Designing a minibinder against enterobactin synthase component D

The target is enterobactin synthase component D, from Enterobacteriaceae.

Target sequence: MPAIGELRQPVWPAEVYGSISHCGTTALAVVSRQPIGIDIEEIFSVQTARELTDNIITPAEHERLADCGLAFSLALTLAFSAKESAFKASEIQTDAGFLDYQIISWNKQQVIIHRENEMFAVHWQIKEKIVITLCQHD

Starting binder sequence: MKLVKRLERGDYIVNIYQDGDDIAIAARRKGEKRMVPIVLSDFGSAEENPKIVEEFAEFAIEQLRKIKGREPSYEDEEKAYEDVLELLRRQ

Here is the predicted structure of the unmutated complex.
């Protein structure tokens, strides 16, 4: 089970924020003058989703996601990816895990995540078998 | 989105695109489709910022060297940029 933020980011050129994510042979990167996170994930199998559910979301989040209209494997992948993007965009580095990032609402354009004193708007998109999320902090 | 510059560095080709104030840079090995697309959000003109373009061209090549495997899922580099730019514009 990968931990949130487990995949290392490269050393970015000076005076910018950047985020790169890999999924299979696909990679995407974004660079900004503001904190930013991007994540790309292959949609979980039903088996993988069952195994990872409790590591990625709380029971309260599970109930909220049940109403989103997405198949659960996809919804869980979206939750995982959104939390990764929020973590990468966070200005505060900590040992927080997936369960410390709480999805409090969602719609067709974004997922809202809360962690302590920070709120994150994470934009998302689904392309066939992958989920792409992007969070620009501010 | 408009191609404004193409660089050749040994076995790599790097295309630089402009889309408004965003710069898109993709490096790939000659003869291969796999690439690492990078979007520089709100960096202005690539032509007026050649040092930034050179730095991120080298960065893209470096990242491509680290990534192994099959051809990517994107059909071409423009599709990858469109997906990232769409997410950025939802901000």
């Amino acid at each position: 089970m990968p931990a949130i933020g487990e995949l290392r980011q490269p050393v970015w050129p000076a005076e910018v924020y950047g985020s790169i994510s890999h999924c299979g042979t696909t990679a995407l990167a974004v660079v900004s003058r503001q904190p930013i996170g991007i994540d790309i994930e292959e949609i979980f199998s039903v088996q993988t989703a069952r195994e990872l559910t409790d590591n990625i979301i709380t029971p309260a989040e599970h109930e909220r996601l049940a109403d989103c209209g997405l198949a659960f494997s996809l919804a869980l992948t979206l939750a995982f990816s959104a939390k990764e993007s929020a973590f990468k965009a966070s200005e505060i580095q900590t040992d927080a895990g997936f369960l410390d990032y709480q999805i409090i609402s969602w719609n067709k354009q974004q997922v809202i995540i809360h962690r302590e004193n920070e709120m994150f708007a994470v934009h998302w998109q689904i392309k066939e078998k992958i989920v792409i999320t992007l969070c620009q902090h501010d | 989105m408009k191609l404004v510059k193409r660089l050749e560095r040994g076995d790599y080709i790097v295309n630089i695109y402009q889309d408004g104030d965003d710069i898109a840079i993709a490096a790939r090995r000659k003869g291969e489709k796999r690439m690492v697309p990078i979007v520089l959000s709100d960096f202005g003109s690539a032509e007026e910022n050649p040092k930034i373009v050179e730095e991120f061209a080298e960065f893209a090549i470096e990242q491509l060297r680290k990534i192994k495997g099959r051809e990517p899922s994107y059909e071409d580099e423009e599709k990858a940029y469109e997906d990232v730019l769409e997410l950025l514009r939802r901000q």

All structures here are predicted, and every binding outcome is computed from them rather than measured.

1. Q: Binder Phe59 rests against target Pro10 and Trp12, and binder Lys79 lies near target Lys127. Does the binder bind better with isoleucine in place of Phe59 and glutamate in place of Lys79? A: Yes, it is predicted to bind better. Ile59 meets target Trp12 and Pro13, and Glu79 forms a salt bridge with Lys127. Turning repulsion into attraction plausibly helps, though neither mutation is tested alone. Both enter the template, the best design so far, on which each round builds.

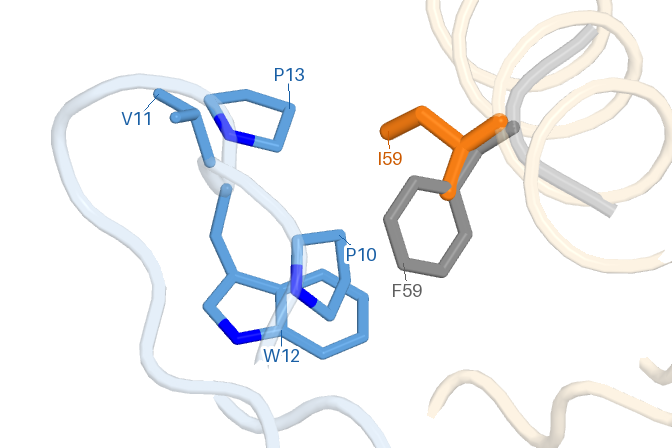
Isoleucine (new, orange) in place of Phe59 (old, gray), with target Pro10, Trp12 and Pro13 in blue. Each close-up shows one of several predicted models, with close polar atoms joined by dashes; some don't hold up in repeat predictions, and the text doesn't count them.

2. Q: In the binder's loops, Phe43 touches target Val16, Val31, Ser32 and Arg33, and the Glu71 backbone hydrogen-bonds to target Thr25. What's the verdict on tyrosine in place of Phe43 and leucine in place of Glu71? A: Unfavourable, with far weaker predicted binding, so the template stands. Tyr43 gains a backbone hydrogen bond to Arg33 but packs less widely, and Leu71 only grazes Thr25. Either loosened loop could be responsible.

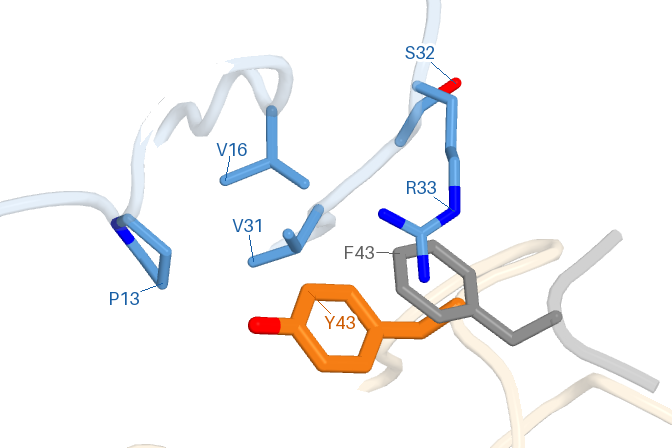
Tyrosine in place of Phe43, beside target Val16, Val31, Ser32 and Arg33.

3. Q: Binder Ile38, on the strand that pairs with the target's sheet, touches target Ala29, and binder Ser41 shares a backbone hydrogen bond with target Val31. Do leucine in place of Ile38 and alanine in place of Ser41 strengthen the binder's hold? A: No, modelled binding gets weaker, and both are dropped. Ala41 keeps the backbone bond, and Leu38 adds target Trp12 and Val31, so the contacts do not explain the loss.

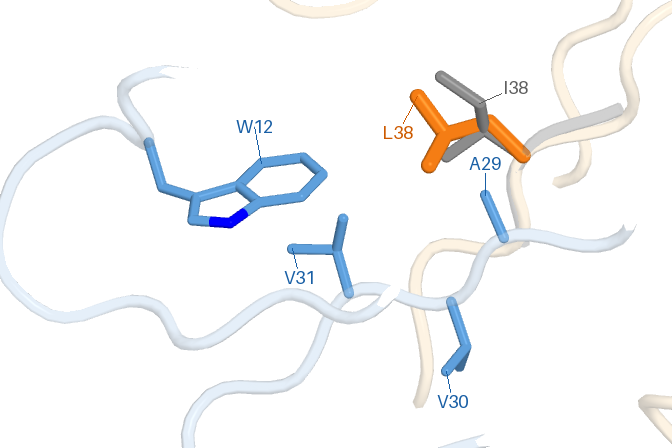
Leucine in place of Ile38, near target Trp12, Ala29 and Val31.

4. Q: Binder Phe43 covers target Val16 and Val31 through Arg33, while binder Glu86 hydrogen-bonds to target Gln125. Do tyrosine in place of Phe43 and alanine in place of Glu86 help or hurt? A: They hurt predicted binding, and neither is kept. Tyr43 bonds to Arg33 through its backbone but leaves Val31 and Ser32, and Ala86 hardly reaches Gln125. Lost packing and the missing glutamate bond may both matter.

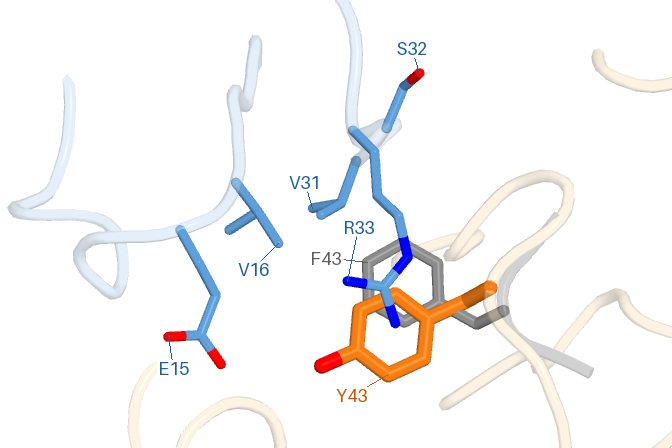
Tyrosine in place of Phe43, with target Glu15, Val16, Val31 and Arg33.

5. Q: Binder Tyr74 lies on target Thr26 and Leu28. Leu87, on the binder's second helix, nestles among target His123, Trp124, Gln125, Ile132 and Leu134. Is binding better with arginine in place of Tyr74 and proline in place of Leu87? A: No, it is predicted to be far worse, and the template stays. Arg74 finds no stable contact, and Pro87 only brushes Gln125. Both patches lose their packing, and proline probably disturbs the helix too.

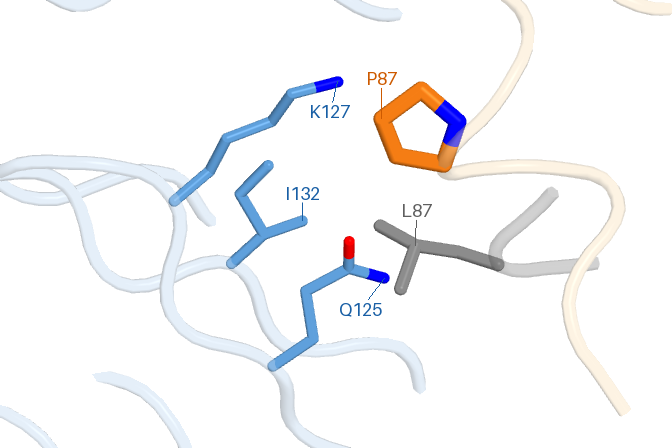
Proline in place of Leu87, near target Gln125, Lys127 and Ile132, with the old binder overlaid on the new pose.

6. Q: Binder Gly69 sits in a loop with no lasting target contact. What's the verdict on serine in place of Gly69? A: Unfavourable: computed binding weakens, so glycine remains. Ser69 reaches target Thr25, but binder Ile59 loses target Pro13 and binder Leu87 loses target Gln125. The loop may need a backbone shape that glycine adopts more easily.

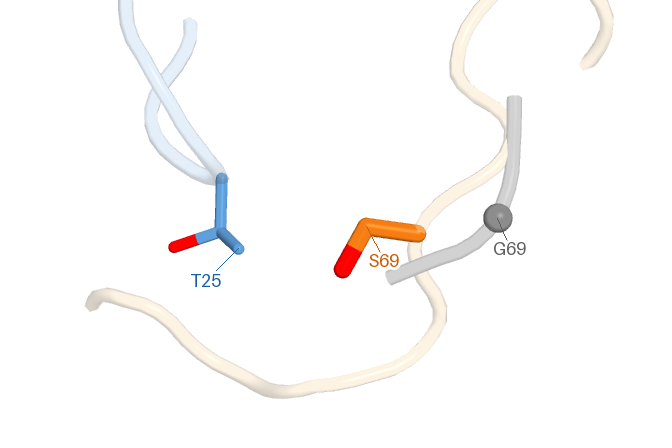
Serine in place of Gly69, beside target Thr25.

7. Q: Gln63, on the binder's first helix, touches target Pro10 and Ile20. Does glutamate in place of Gln63 strengthen the hold? A: No, predicted binding gets weaker, and the template is unchanged. Glu63 keeps both contacts and hydrogen-bonds to target His22. Elsewhere, binder Asp83 and Val84 lose target Ile132 and Val30, respectively. In this template, such shifts may outweigh the new bond.

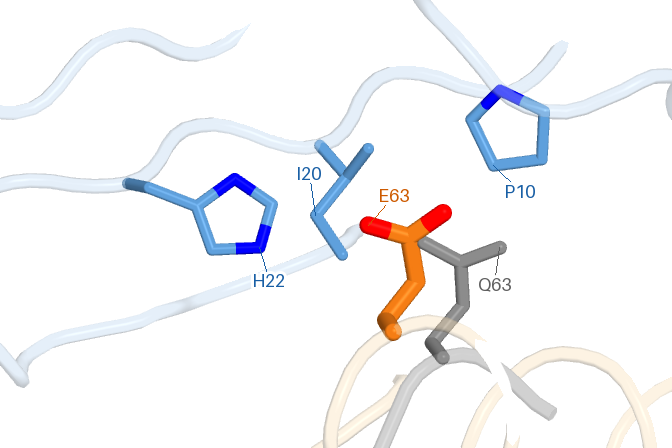
Glutamate in place of Gln63, with target Pro10, Ile20 and His22.

8. Q: Binder Leu87 spans target His123, Trp124, Gln125, Ile132 and Leu134. Does valine in place of Leu87 help or hurt? A: It hurts greatly in the prediction, so leucine stays. Val87 loses Trp124 but keeps the other partners, and the binder's loop rearranges its bonds to target Thr25 and Thr26. Valine is shorter and less suited to helices, which suggests that being hydrophobic is not enough here.

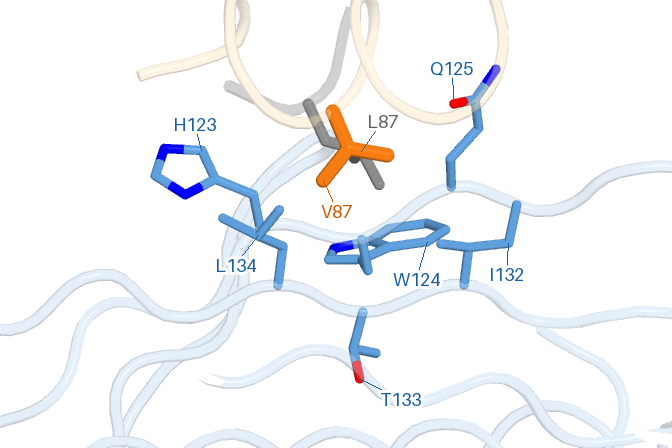
Valine in place of Leu87, among target His123, Trp124, Gln125, Ile132 and Leu134.

9. Q: Binder Ser73 hydrogen-bonds to target Thr26. Binder Asp83 forms a salt bridge with target Lys127, bonds to Gln125 and touches Ile132. Does the binder bind better with threonine in place of Ser73 and asparagine in place of Asp83? A: No, the prediction is far worse, and both are discarded. No reliable bound arrangement emerges, so new contacts cannot be read. Losing the charge facing Lys127 is one possible cause.

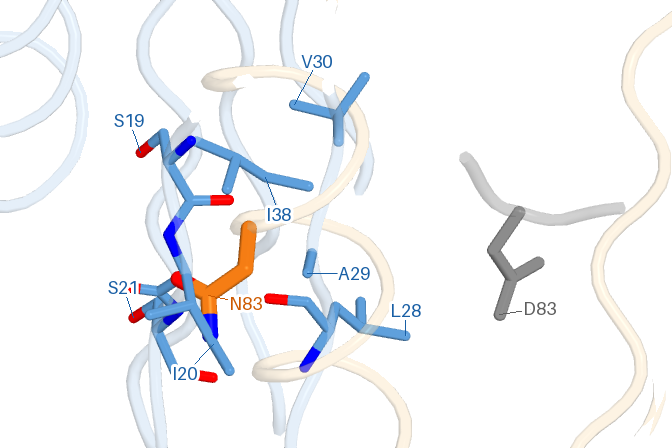
Asparagine in place of Asp83, overlaid on the earlier design's pose, with target Ile20, Leu28 and Val30.

10. Q: Binder Ile52 grazes target Arg33, and binder Val84 sits against target Leu28 and Val30. What's the verdict on lysine in place of Ile52 and phenylalanine in place of Val84? A: Unfavourable, with much weaker modelled binding; neither carries forward. Lys52 bonds to the backbone of target Ala14, and Phe84 trades Leu28 for target Leu134. Neighbouring binder Asp83 and Leu88 lose contacts, so the bulky ring may displace the helix.

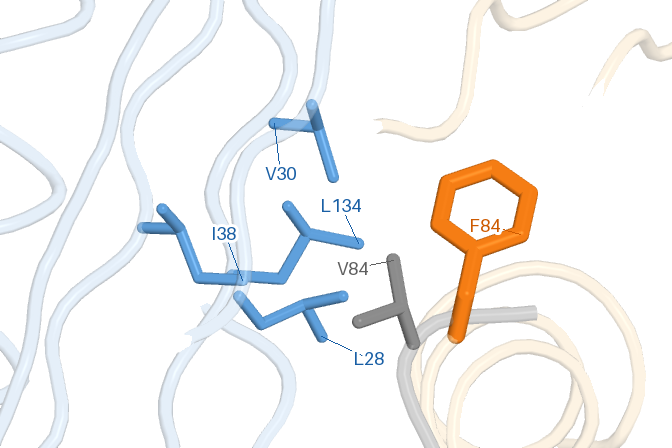
Phenylalanine in place of Val84, near target Leu28, Val30 and Leu134.

11. Q: Binder Val84 contacts target Leu28 and Val30. Does leucine in place of Val84 strengthen the grip? A: No, predicted binding gets far weaker, and valine is retained. Leu84 keeps only Leu28, while binder Asp83 loses target Ile132 and binder Leu87 loses target Gln125. The space between helix and sheet seems to suit a compact side chain.

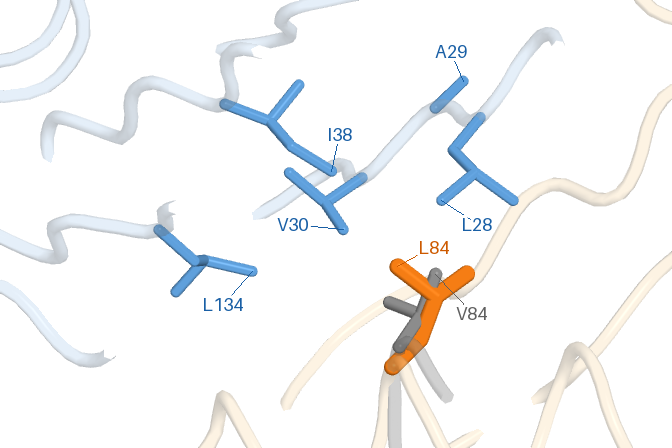
Leucine in place of Val84, beside target Leu28, Ala29 and Val30.

12. Q: Binder Glu55 leans on target Pro13, and binder Ser73 touches and hydrogen-bonds to target Thr26. Do arginine in place of Glu55 and glycine in place of Ser73 help or hurt? A: They help predicted binding, and both join the template. Arg55 keeps Pro13 and bonds to the backbone of target Val11. Gly73 makes little contact, but binder Ile67 and the Pro72 backbone now engage target Thr25. The gain could come from the arginine, the resettled loop or both.

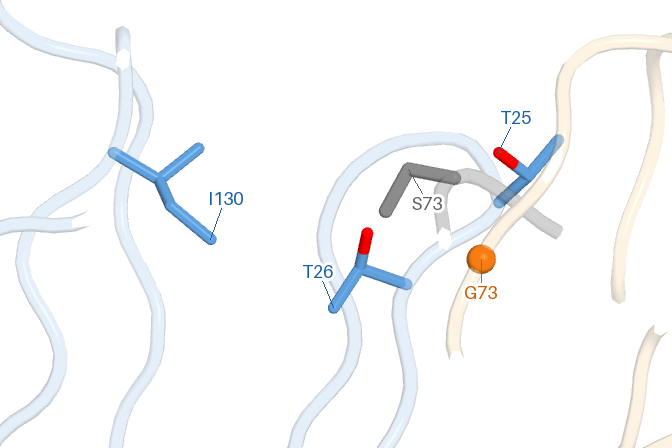
Glycine in place of Ser73, near target Thr25, Thr26 and Ile130.

13. Q: Binder Ile67 now touches target Thr25, and binder Tyr74 covers target Thr26 and Leu28. Is binding better with serine in place of Ile67 and glutamate in place of Tyr74? A: No, computed binding is far worse, and the template holds. Neither new residue keeps a stable contact, and binder Val36 leaves target Ala27. These polar side chains probably cannot replace the lost nonpolar surface.

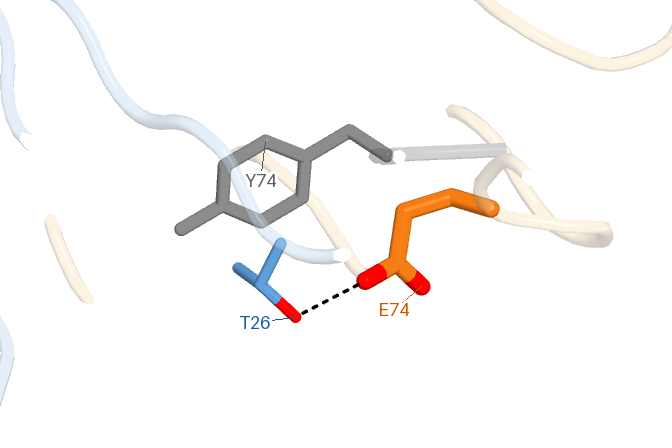
Glutamate in place of Tyr74, near target Thr26, with the old binder overlaid on the new pose.

14. Q: Binder Ile67 rests against target Thr25. What's the verdict on serine in place of Ile67 alone? A: Unfavourable, with far weaker predicted binding, so isoleucine stays. Ser67 has no steady partner, and the loop's backbone bonds to Thr25 shift. This mutation suffices for a large loss, perhaps by unseating the loop, so the previous round cannot tell us the cost of changing binder Tyr74.

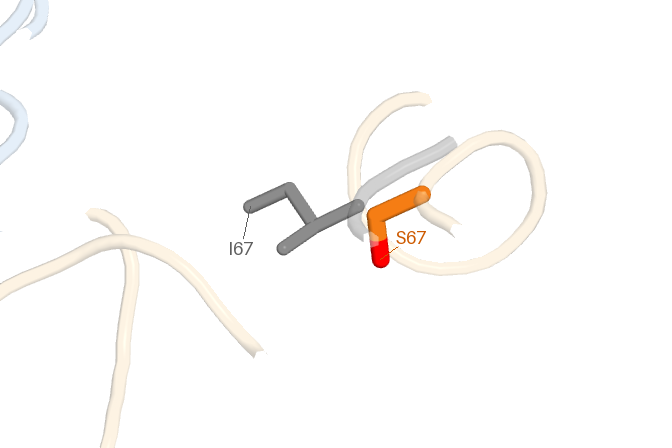
Serine in place of Ile67, with the old binder overlaid on the new pose and no target residue near enough to draw.

15. Q: Binder Phe43 meets target Val16 and Arg33, and binder Val84 meets target Leu28 and Val30. Do glutamate in place of Phe43 and asparagine in place of Val84 strengthen the hold? A: No, binding is expected to be far weaker, and both are dropped. The binder cannot be placed on the target with confidence. Polar groups probably suit these largely hydrophobic patches poorly, though their separate effects are unknown.

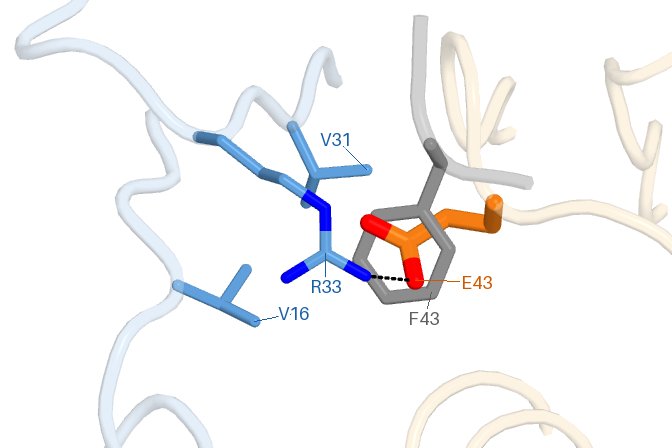
Glutamate in place of Phe43, with target Val16, Val31 and Arg33.

16. Q: In the current template, binder Gln63 touches only target Ile20. Does glutamate in place of Gln63 help or hurt? A: It helps modelled binding and enters the template. Glu63 keeps Ile20 and hydrogen-bonds to target His22, without the losses elsewhere seen in round 7. The template has since acquired Arg55 and Gly73, so the value of this bond appears to depend on the rest of the binder.

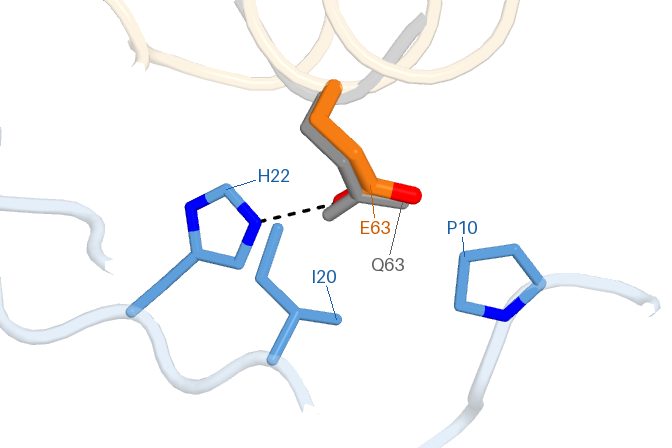
Glutamate in place of Gln63, beside target Pro10, Ile20 and His22.

17. Q: Binder Ile67 now lies against both target His22 and Thr25. Does this template bind better with serine in place of Ile67? A: No, the prediction is again far worse, and isoleucine remains. Ser67 only skims His22, and binder Lys66 comes near the similarly charged target Arg8. Serine seems too small and polar to seat this loop in either template.

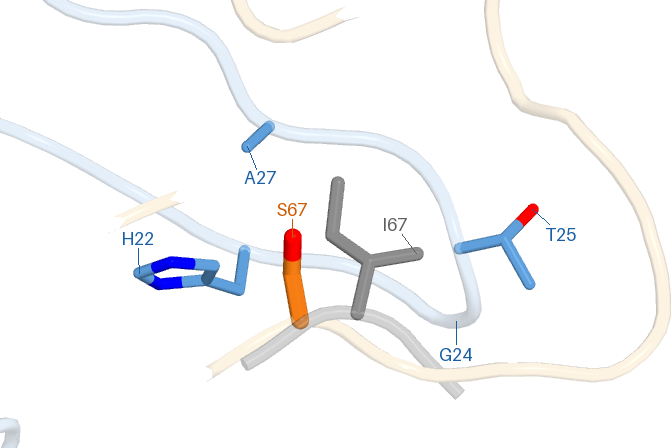
Serine in place of Ile67, near target His22, Gly24, Thr25 and Ala27.

18. Q: Binder Phe56 fits against target Trp12, Pro13 and Val31, and binder Tyr74 against target Thr26 and Leu28. What's the verdict on aspartate in place of Phe56 and phenylalanine in place of Tyr74? A: Unfavourable, with much weaker predicted binding; neither is adopted. Phe74 preserves the tyrosine's contacts, whereas Asp56 exchanges its packing for a hydrogen bond to Trp12. A charge in that hydrophobic patch is the likelier cause, though it is not tested alone.

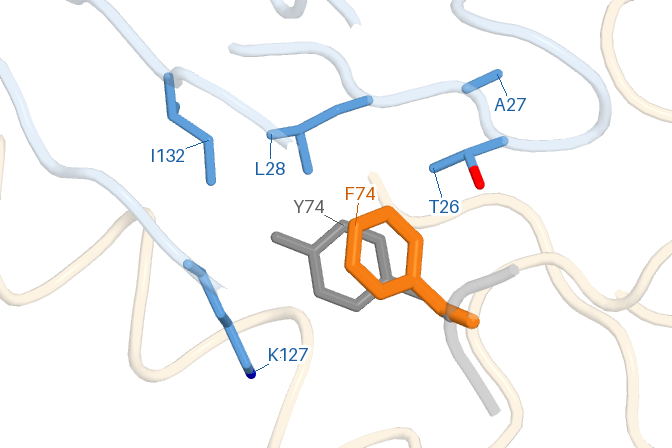
Phenylalanine in place of Tyr74, with target Thr26, Leu28, Lys127 and Ile132.

The best design is the template from round 16, predicted to bind far better than the start, with a confidently modelled interface. It carries Arg55, Ile59, Glu63, Gly73 and Glu79.

Final binder sequence: MKLVKRLERGDYIVNIYQDGDDIAIAARRKGEKRMVPIVLSDFGSAEENPKIVERFAEIAIEELRKIKGREPGYEDEEEAYEDVLELLRRQ

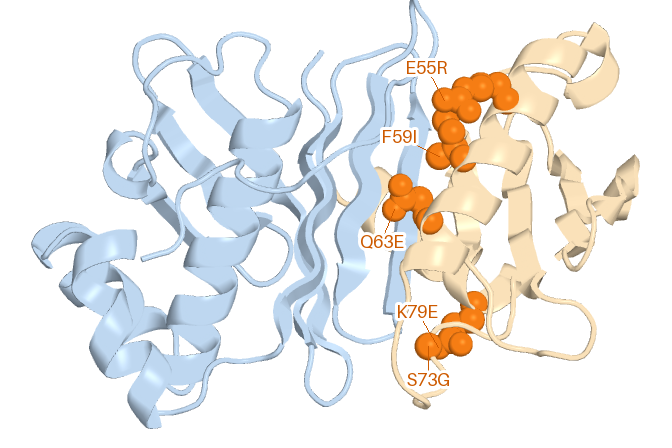
The final complex, with the target pale blue, the binder pale orange and side chains that differ from the start as orange spheres.

The predictions favour a binder whose residues 37 to 41 pair backbone to backbone with target Ala29 and Val31, flanked by closely fitted hydrophobic side chains. On the binder's second helix, that means a compact valine at 84 against target Leu28 and Val30, and a leucine at 87 reaching target Trp124, Ile132 and Leu134. The loop near target His22 and Thr25 favours isoleucine at 67 and glycine at 69. Aromatic residues at binder positions 43, 56 and 74 also look worth keeping, although that evidence comes only from paired mutations.

Around this core, the favoured design has acidic residues at 79 and 83 facing target Lys127. Glutamate at 63 bonds to target His22, but improves predicted binding only in the template carrying Arg55 and Gly73. The predictions argue against enlarging binder position 84, shortening 87 or putting polar side chains on the hydrophobic patches, even when a new hydrogen bond comes in exchange.